Side-chain swaps in an antibody against a Streptomyces cold-shock domain protein

Our target is a cold-shock domain (CSD) protein from Streptomyces: MATGKVQQWDEAQGEGKIKEDQAGAQLEFSSQDLAQPTDRMTLRRGDKVQFRVDEPGHAADIEKA

Our starting binder is an antibody Fv: VH: EVQLVQSGAEVKKPGASVKVSCKASGYTVTNYAMHWVRQAPGQGLEWIGYIYLKLDATTYRRKFQGRVTMTADTSTSTVYMELSSLRSEDTAVYYCARISVDMETDEESFYWGQGTLVTVSS VL: DVQVTQSPSSLSASVGDRVTITCRSSQSLLSSNGIPDLSWYLHKPGKAPQLLIYEVSNRASGVPDRFSGSGSGTDFTLTISSLQPEDFATYYCQQVGVGTLTFGQGTKVEIK

The predicted pose of the binder on its target:
């Protein structure tokens, strides 16, 4: 499990970016990567999250911390 | 205290490979990515990529894809960067760096190795 | 890929001068709900780079308040309000993106 902060979230497009704490790099994600689909409606820049890095540059199974 | 100590300077011929080591202390090396950055004489800083063992992830800048390999030996807390098919323009000081973000303050923290000069000459 | 370019490439200044260095990205780093991930570094020969500013305007721990950062979109600025003898160095901006980090080509600040 990795941790980070939502750097960007576009609710309309369902696309976002996370700054990962342990690597200092950004990861992409979409609404399909949220562990709780309803988080799409409430996710905001700055939210602390935990997640899995499933491929280079991509975050999955994203949960609010 | 986080410290990164790199292997010594190397002189190589064009077409050879070089493997630079970076020994980490003061933290568990698998818990953070290790980045590599280089600086050629008279040039700016150039990011090469990172390795992040806990997530089994490596990311290389596109121009180095196919020539760079990053590995680690967790028993010695050492990360390696190997660059193959060396050319004269690969002459540079190579740095390992731990780049991370503090979860509470959002401040980026950078711990740099002392640098390793690699000279590629005929 | 996002490219970042700095200007000027070099400048000459005296102790006490106000110095301004600009970094320009090839694509907007700003989204409607994002903070650009742009940092500034100081680098002296024979030493490791030192972080000065992160996320556009936040000073790193131990960095004097004469260093400040600003900007948005494609244009970002590092300002040294009153140059000190230890500030003669090369300065780099760095952009962090998805799976990439990119440095500007550097700005050398020299003593006049």
């Amino acid at each position: 499990m990795a941790t980070g902060k939502v750097q960007q979230w576009d609710e309309a497009q369902g696309e976002g970016k996370i700054k990962e704490d342990q690597a200092g790099a950004q990861l992409e994600f979409s609404s399909q990567d949220l562990a709780q689909p309803t988080d799409r409606m409430t996710l905001r820049r700055g939210d602390k999250v935990q997640f899995r890095v499933d491929e280079p540059g991509h975050a999955a199974d994203i949960e609010k911390a | 205290e986080v410290q990164l100590v790199q292997s010594g300077a190397e002189v190589k011929k064009p077409g050879a490979s070089v493997k630079v080591s970076c020994k980490a202390s003061g933290y568990t090396v698998t818990n953070y990515a290790m980045h590599w950055v280089r600086q050629a004489p008279g040039q700016g800083l150039e990011w090469i990529g990172y390795i992040y063992l806990k997530l089994d992830a490596t990311t290389y800048r596109r121009k180095f894809q196919g020539r760079v390999t990053m590995t680690a030996d967790t028993s010695t807390s050492t990360v390696y960067m190997e660059l193959s098919s060396l050319r004269s323009e690969d002459t540079a000081v190579y740095y390992c760096a731990r780049i991370s973000v503090d979860m509470e303050t959002d401040e980026e923290s950078f711990y740099w190795g002392q640098g390793t000069l690699v000279t590629v000459s005929s | 890929d996002v490219q970042v370019t700095q200007s000027p490439s070099s400048l000459s200044a005296s102790v006490g001068d106000r110095v301004t260095i600009t970094c320009r990205s090839s694509q907007s780093l700003l989204s409607s709900n994002g903070i650009p991930d742009l940092s500034w570094y100081l680098h002296k020969p024979g030493k490791a780079p030192q972080l000065l500013i992160y996320e556009v305007s936040n000073r790193a721990s131990g960095v004097p308040d004469r260093f400040s950062g600003s900007g948005s979109g494609t244009d970002f600025t590092l300002t040294i309000s009153s140059l000190q003898p230890e500030d003669f160095a090369t300065y780099y901006c760095q952009q962090v993106g998805v799976g990439t980090l990119t440095f500007g080509q550097g700005t050398k600040v020299e003593i006049k």

The site spans the target's strands and the loop of Asp21, Gln22 and Ala23. The heavy chain grips that loop, the light chain lies along the strands around target Gln7 and Gln26, and acidic side chains from both reach toward target lysines: Lys5, Lys19 and Lys48.

All structures here are predicted, and every binding outcome is computed from their interfaces rather than measured. Numbering is sequential along each chain, and each variant is built on the best design so far, the current lead.

1. We begin with heavy-chain valine 101 to lysine and aspartate 106 to glutamate. The valine rests against target Lys19 and pairs backbones with Asp21, while the aspartate forms salt bridges with target Lys5 and Lys48. The calculation strongly disfavors this variant and finds no reliable placement for it. A new positive charge beside target Lys19 is a plausible cause, though the longer acid may contribute.

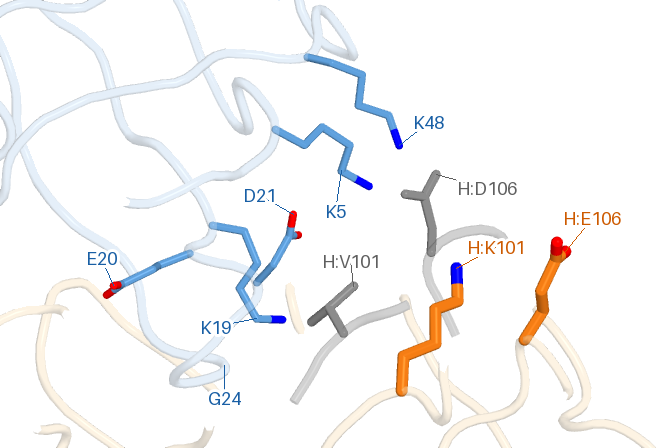
Heavy-chain valine 101 to lysine and aspartate 106 to glutamate are laid onto the earlier pose, with old side chains gray, new ones orange, and target residues, including Lys5, Lys19, Asp21 and Lys48, blue. Each close-up shows one of several predicted models, with close polar atoms joined by dashes; some don't hold up in repeat predictions, and the text doesn't count them.

2. Next come heavy-chain glutamate 108 to tyrosine and light-chain aspartate 37 to asparagine. Both original acids form salt bridges with target Lys19. Predicted affinity is much lower, and the model cannot settle on a complex. The swaps together remove both of the lysine's charged partners, which probably makes it costly to bury.

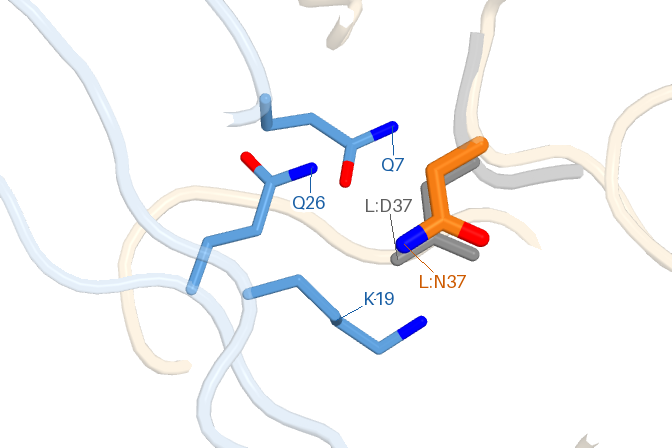
Light-chain aspartate 37 to asparagine is overlaid on the earlier pose beside target Gln7, Lys19 and Gln26.

3. Now take light-chain glycine 97 to tyrosine, in CDR-L3, where the glycine just grazes target Gln26. By the model, this variant is less likely to bind. Its contacts are uncertain, but an aromatic ring may be too bulky for this part of the loop.

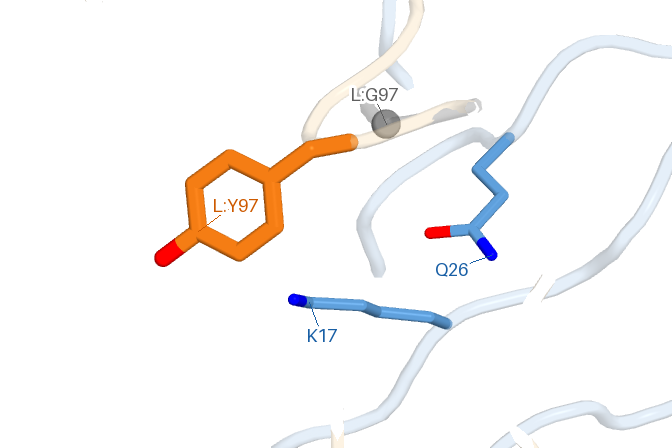
Light-chain glycine 97 to tyrosine is overlaid on the earlier pose near target Lys17 and Gln26.

4. This variant combines heavy-chain phenylalanine 110 to threonine with light-chain serine 31 to leucine. The phenylalanine has no consistent target contact, and the serine hydrogen-bonds to target Gln8. The pair is predicted to boost binding greatly, and it becomes the current lead. Neither new residue keeps a hold on the target. Elsewhere, heavy-chain Tyr50 and Val101 gain packing against target Ala25 and Asp21 respectively, and light-chain Asp37 hydrogen-bonds to target Gln26. Heavy-chain Met103 leaves target Asp21, and heavy-chain Asp106 loses target Lys5. The loops may be settling differently, but we cannot credit either swap alone.

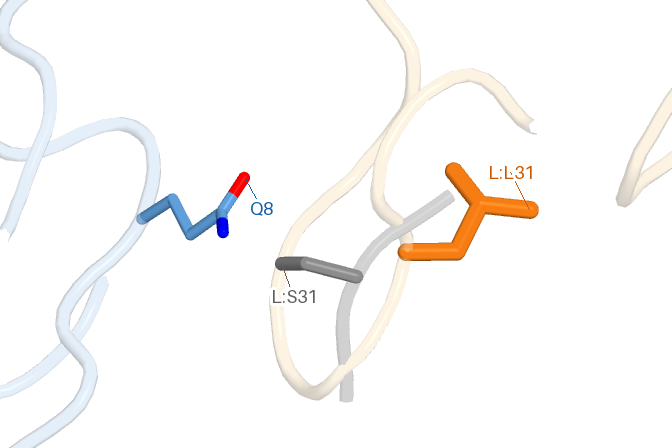
Light-chain serine 31 to leucine is shown with target Gln8.

5. We turn to heavy-chain alanine 33 to leucine and tyrosine 52 to lysine. The alanine pairs backbones with target Gln22 and nestles against Ala23; the tyrosine lies against target Glu20 and Gln22. Predicted affinity falls far below the current lead's, with no dependable pose. Leucine may crowd the close backbone approach, and lysine lacks a flat ring to lay against the target.

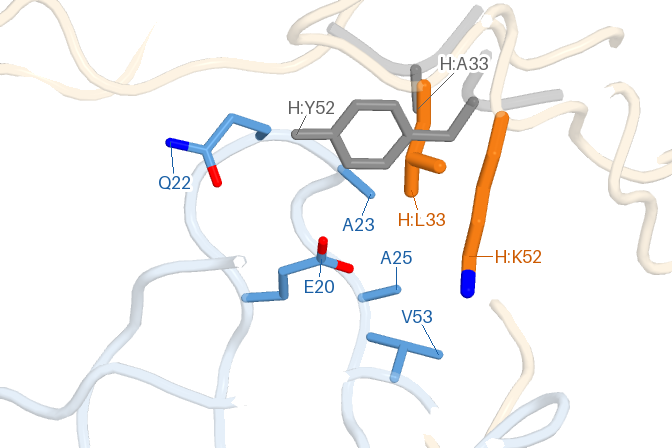
Heavy-chain alanine 33 to leucine and tyrosine 52 to lysine are laid onto the earlier pose by target Glu20, Gln22 and Ala23.

6. In CDR-L1, we have light-chain glycine 34 to tyrosine and aspartate 37 to glycine. The glycine skims target Gln7 and Arg45, while the aspartate bridges to target Lys19 and hydrogen-bonds to Gln26. The model rates this variant far less likely to bind and leaves its docking unresolved. As in variant 2, an acid facing target Lys19 disappears, making that loss the likelier cause, although it is not tested alone.

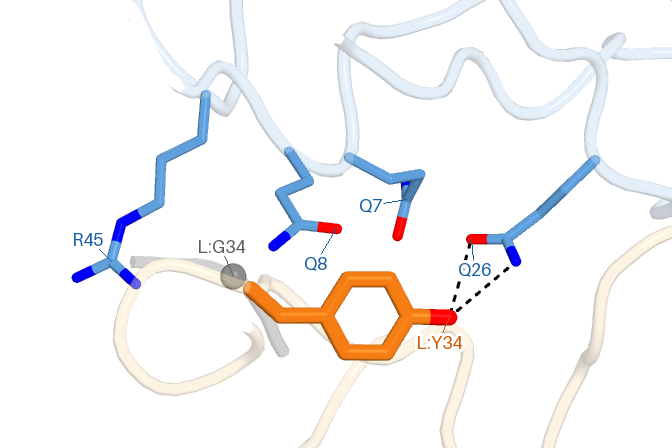
Light-chain glycine 34 to tyrosine appears among target Gln7, Gln8, Gln26 and Arg45.

7. Consider heavy-chain valine 101 to threonine. In the current lead, the valine sits against target Asp21 and shares a backbone hydrogen bond with it. The swap is predicted to diminish binding sharply, and no trustworthy complex emerges. Threonine has nearly valine's shape, with a hydroxyl replacing a methyl. Taken with the lysine in variant 1, this suggests that the position needs a nonpolar side chain.

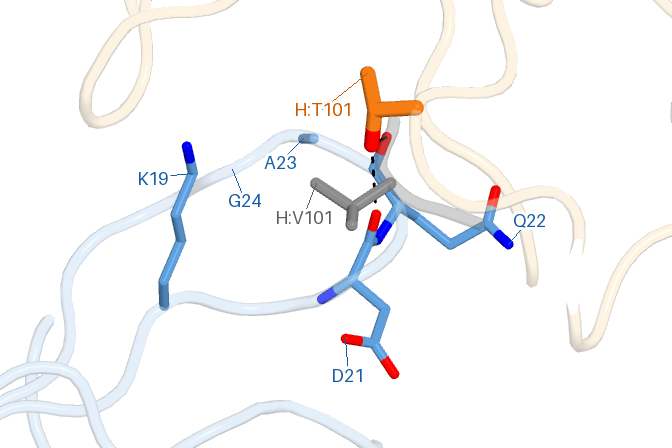
Heavy-chain valine 101 to threonine is shown by target Lys19, Asp21, Gln22 and Ala23.

8. Staying in CDR-H3, we swap heavy-chain methionine 103 to isoleucine and glutamate 108 to aspartate. The methionine touches target Thr3 and bonds through its backbone to target Lys48; the glutamate pairs with target Lys19. The calculation disfavors the variant. The backbone bond and salt bridge both survive, but isoleucine meets target Asp21 instead of Thr3. Among other shifts, heavy-chain Tyr50 loses target Ala25, and the light-chain backbone gains bonds to target Gln8. Shorter reach at either position may compromise the fit.

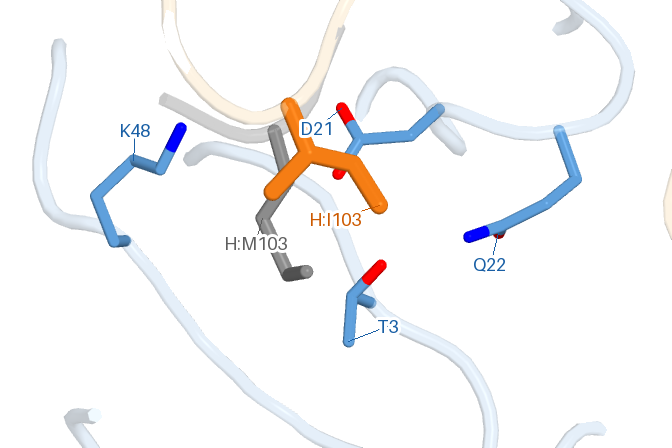
Heavy-chain methionine 103 to isoleucine appears with target Thr3, Asp21, Gln22 and Lys48.

9. Here the swap is heavy-chain serine 100 to glutamate, at a position in faint contact with target Asp21. Predicted affinity is lower. The glutamate's contact is just as faint, while heavy-chain Val101 gains packing against target Lys19 and light-chain Leu31 a backbone bond to target Gln8. Those gains do not explain the result; repulsion between the neighboring acids might.

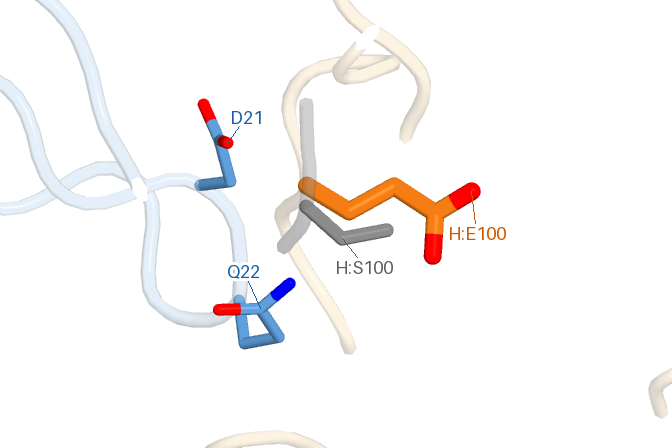
Heavy-chain serine 100 to glutamate is drawn beside target Asp21 and Gln22.

10. Now we pair light-chain leucine 38 to isoleucine with light-chain glycine 97 to alanine. The leucine has no lasting target contact, and the glycine brushes target Gln26. The calculation favors this variant, so both swaps enter the current lead. Neither adds a contact, and light-chain Asp37 and Val98 lose their contacts with target Gln26 and Gly57 respectively. The benefit may therefore be internal: alanine could steady the loop without tyrosine's bulk, or isoleucine could support CDR-L1 better.

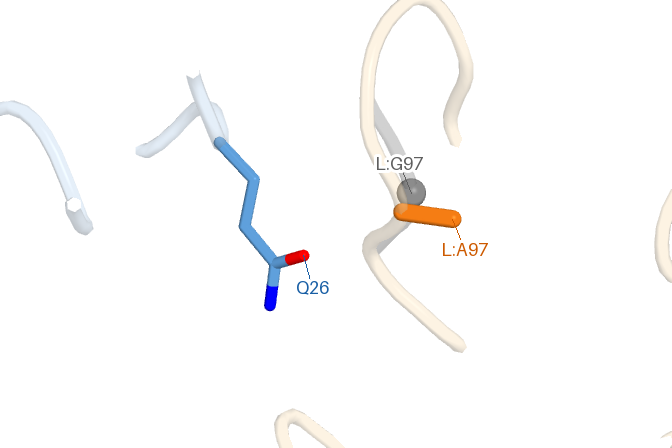
Light-chain glycine 97 to alanine is shown next to target Gln26.

11. Next is heavy-chain histidine 35 to tyrosine. The histidine hydrogen-bonds to the backbone of target Ala23. This swap is predicted to diminish binding. Tyrosine keeps the bond and adds packing there, and CDR-H2 gains some contacts. However, heavy-chain Tyr50 loses target Ala23, and light-chain Val96 loses target Ala25 and Gln26. The larger ring seems to make room at its neighbors' expense.

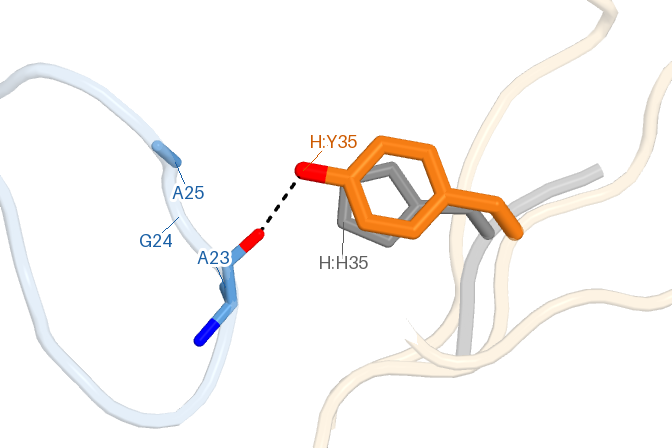
Heavy-chain histidine 35 to tyrosine appears with target Ala23, Gly24 and Ala25.

12. This variant carries heavy-chain asparagine 31 to histidine and histidine 35 to valine. The asparagine only skirts target Gln22, while the original histidine holds the backbone of target Ala23. By the model, binding is much less likely, and the pose is indeterminate. Valine's side chain cannot supply that hydrogen bond, a reasonable explanation, though the other swap may share the blame.

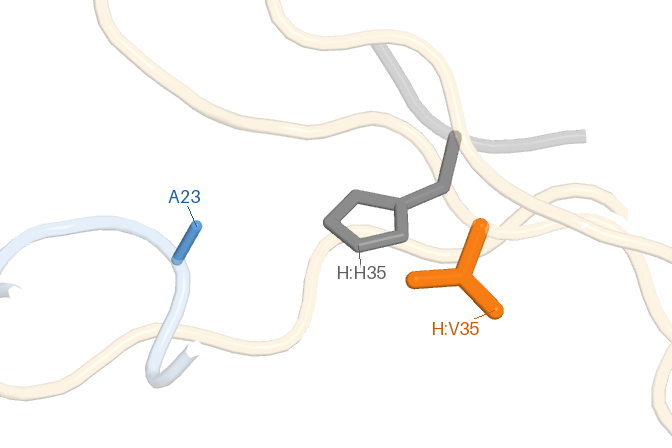
Heavy-chain histidine 35 to valine is drawn with target Ala23.

13. We now combine heavy-chain isoleucine 99 to tryptophan with light-chain valine 98 to leucine. The isoleucine lightly borders target Asp21 through Gly24, and the valine sits among target Lys17, Gln26, Leu27 and Glu28. The calculation heavily disfavors the pair and gives no convincing arrangement. Both side chains grow, so crowding at either spot could hold the target away.

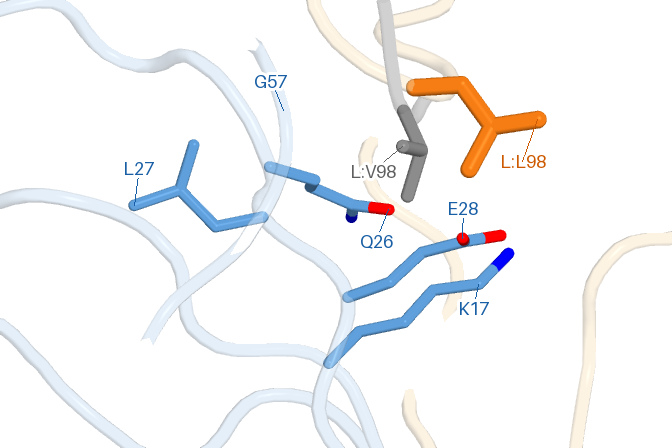
Light-chain valine 98 to leucine appears among target Lys17, Gln26, Leu27, Glu28 and Gly57.

14. Take heavy-chain tyrosine 52 to serine with heavy-chain isoleucine 99 to proline. The tyrosine leans on target Glu20 and Gln22, and the isoleucine lies at the edge of the target's loop. Predicted affinity is far lower. Proline meets target Gly24 and the light-chain backbone bonds to target Gln8, but serine makes no stable contact and heavy-chain Tyr50 loses target Ala23. Removing the ring probably costs packing, and proline may also distort CDR-H3.

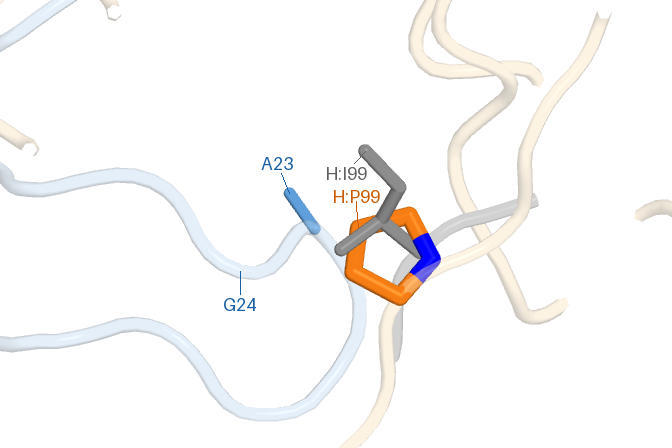
Heavy-chain isoleucine 99 to proline is shown by target Ala23 and Gly24.

15. Back in CDR-L1, we swap light-chain glycine 34 to phenylalanine. The glycine hardly reaches target Gln7 and Arg45. Predicted affinity is higher, and this becomes the current lead. The ring lies against target Gln8, light-chain Asp37 engages target Gln7, and light-chain Glu55 adds a salt bridge to target Lys19. These gains apparently outweigh losses that include backbone bonds from light-chain Ile35 and Val96. Since a ring fits here, variant 6 more likely suffers from its missing aspartate.

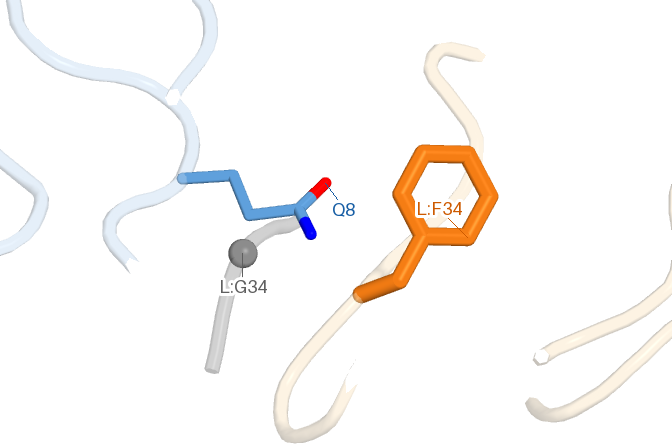
Light-chain glycine 34 to phenylalanine is shown at target Gln8, with the old binder laid onto the new pose.

16. Here we have heavy-chain tyrosine 52 to histidine and aspartate 106 to glutamine. The tyrosine contacts target Gln22, and the aspartate bridges to target Lys48. Predicted binding is essentially unchanged, so the current lead stays. Histidine hydrogen-bonds to target Glu20, while glutamine only grazes target Lys5 and Lys48. Either both swaps are tolerated, or the new bond offsets the lost bridge.

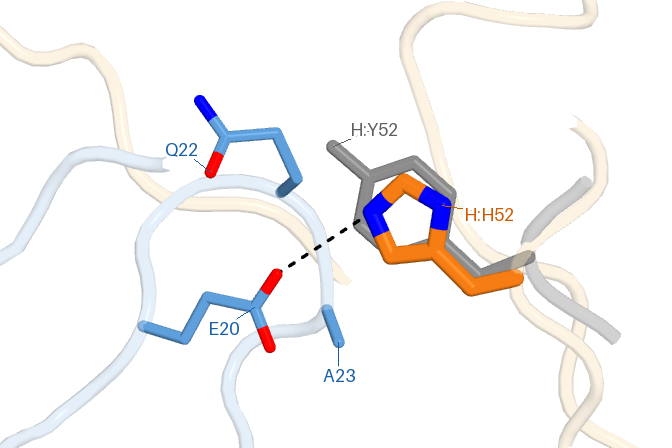
Heavy-chain tyrosine 52 to histidine appears beside target Glu20, Gln22 and Ala23.

17. In CDR-L3, we swap light-chain alanine 97 to glycine and glycine 99 to leucine. Both original residues have marginal contact with target Gln26. The calculation disfavors the variant. Leucine reaches target Pro56 and Gly57, but light-chain Val98 loses its backbone bond to target Gln26, and light-chain Asp37 lets go of target Gln7. Leucine may displace the loop, and giving up alanine may loosen it.

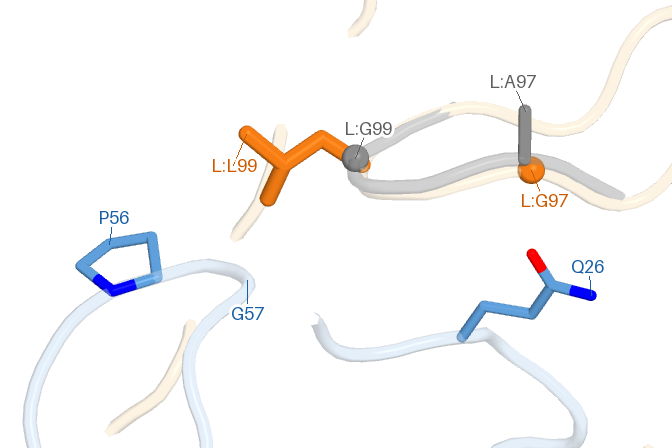
Light-chain glycine 99 to leucine and alanine 97 to glycine are drawn with target Gln26, Pro56 and Gly57.

The best design overall is variant 15, with predicted affinity far above the start's. It carries heavy-chain Thr110 and light-chain Leu31, Phe34, Ile38 and Ala97: VH: EVQLVQSGAEVKKPGASVKVSCKASGYTVTNYAMHWVRQAPGQGLEWIGYIYLKLDATTYRRKFQGRVTMTADTSTSTVYMELSSLRSEDTAVYYCARISVDMETDEESTYWGQGTLVTVSS VL: DVQVTQSPSSLSASVGDRVTITCRSSQSLLLSNFIPDISWYLHKPGKAPQLLIYEVSNRASGVPDRFSGSGSGTDFTLTISSLQPEDFATYYCQQVAVGTLTFGQGTKVEIK

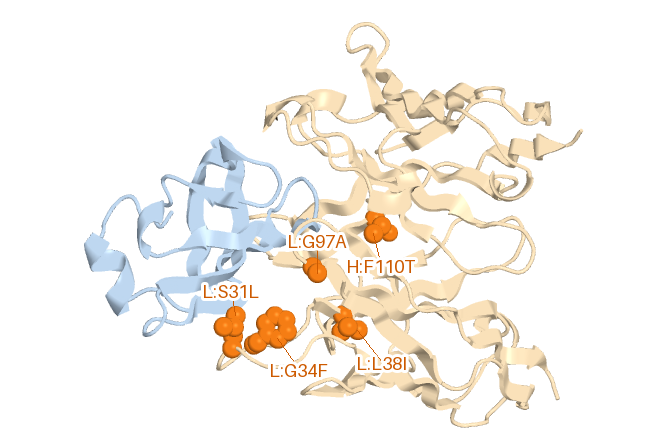
The whole final complex has the target in pale blue, the binder in pale orange, and side chains that differ from the start as orange spheres.

So what does this target want? The predictions favor acids around target Lys19, supplied by heavy-chain Glu108 and light-chain Asp37 and Glu55. The bridge from heavy-chain Asp106 to target Lys48 looks more negotiable.

Around the target's Asp21 to Ala23 loop, they favor a close heavy-chain fit: small Ala33 and nonpolar Val101 pairing backbones with it, His35 offering a hydrogen bond, rings at positions 50 and 52, and Met103 reaching across to target Thr3. On the light chain, they favor compact Val96 and Val98 against the strands and an aromatic Phe34 over target Gln8. The other retained swaps are favored as pairs and seem to act indirectly.

The predictions argue against stripping acids from around target Lys19, making heavy-chain position 101 polar, or placing an acid at heavy-chain position 100. Large side chains are disfavored at heavy-chain position 35 and light-chain position 97, and possibly at heavy-chain 33 and 99 and light-chain 98 and 99, where they appear only in paired swaps. An added contact is worth judging by what its neighbors give up.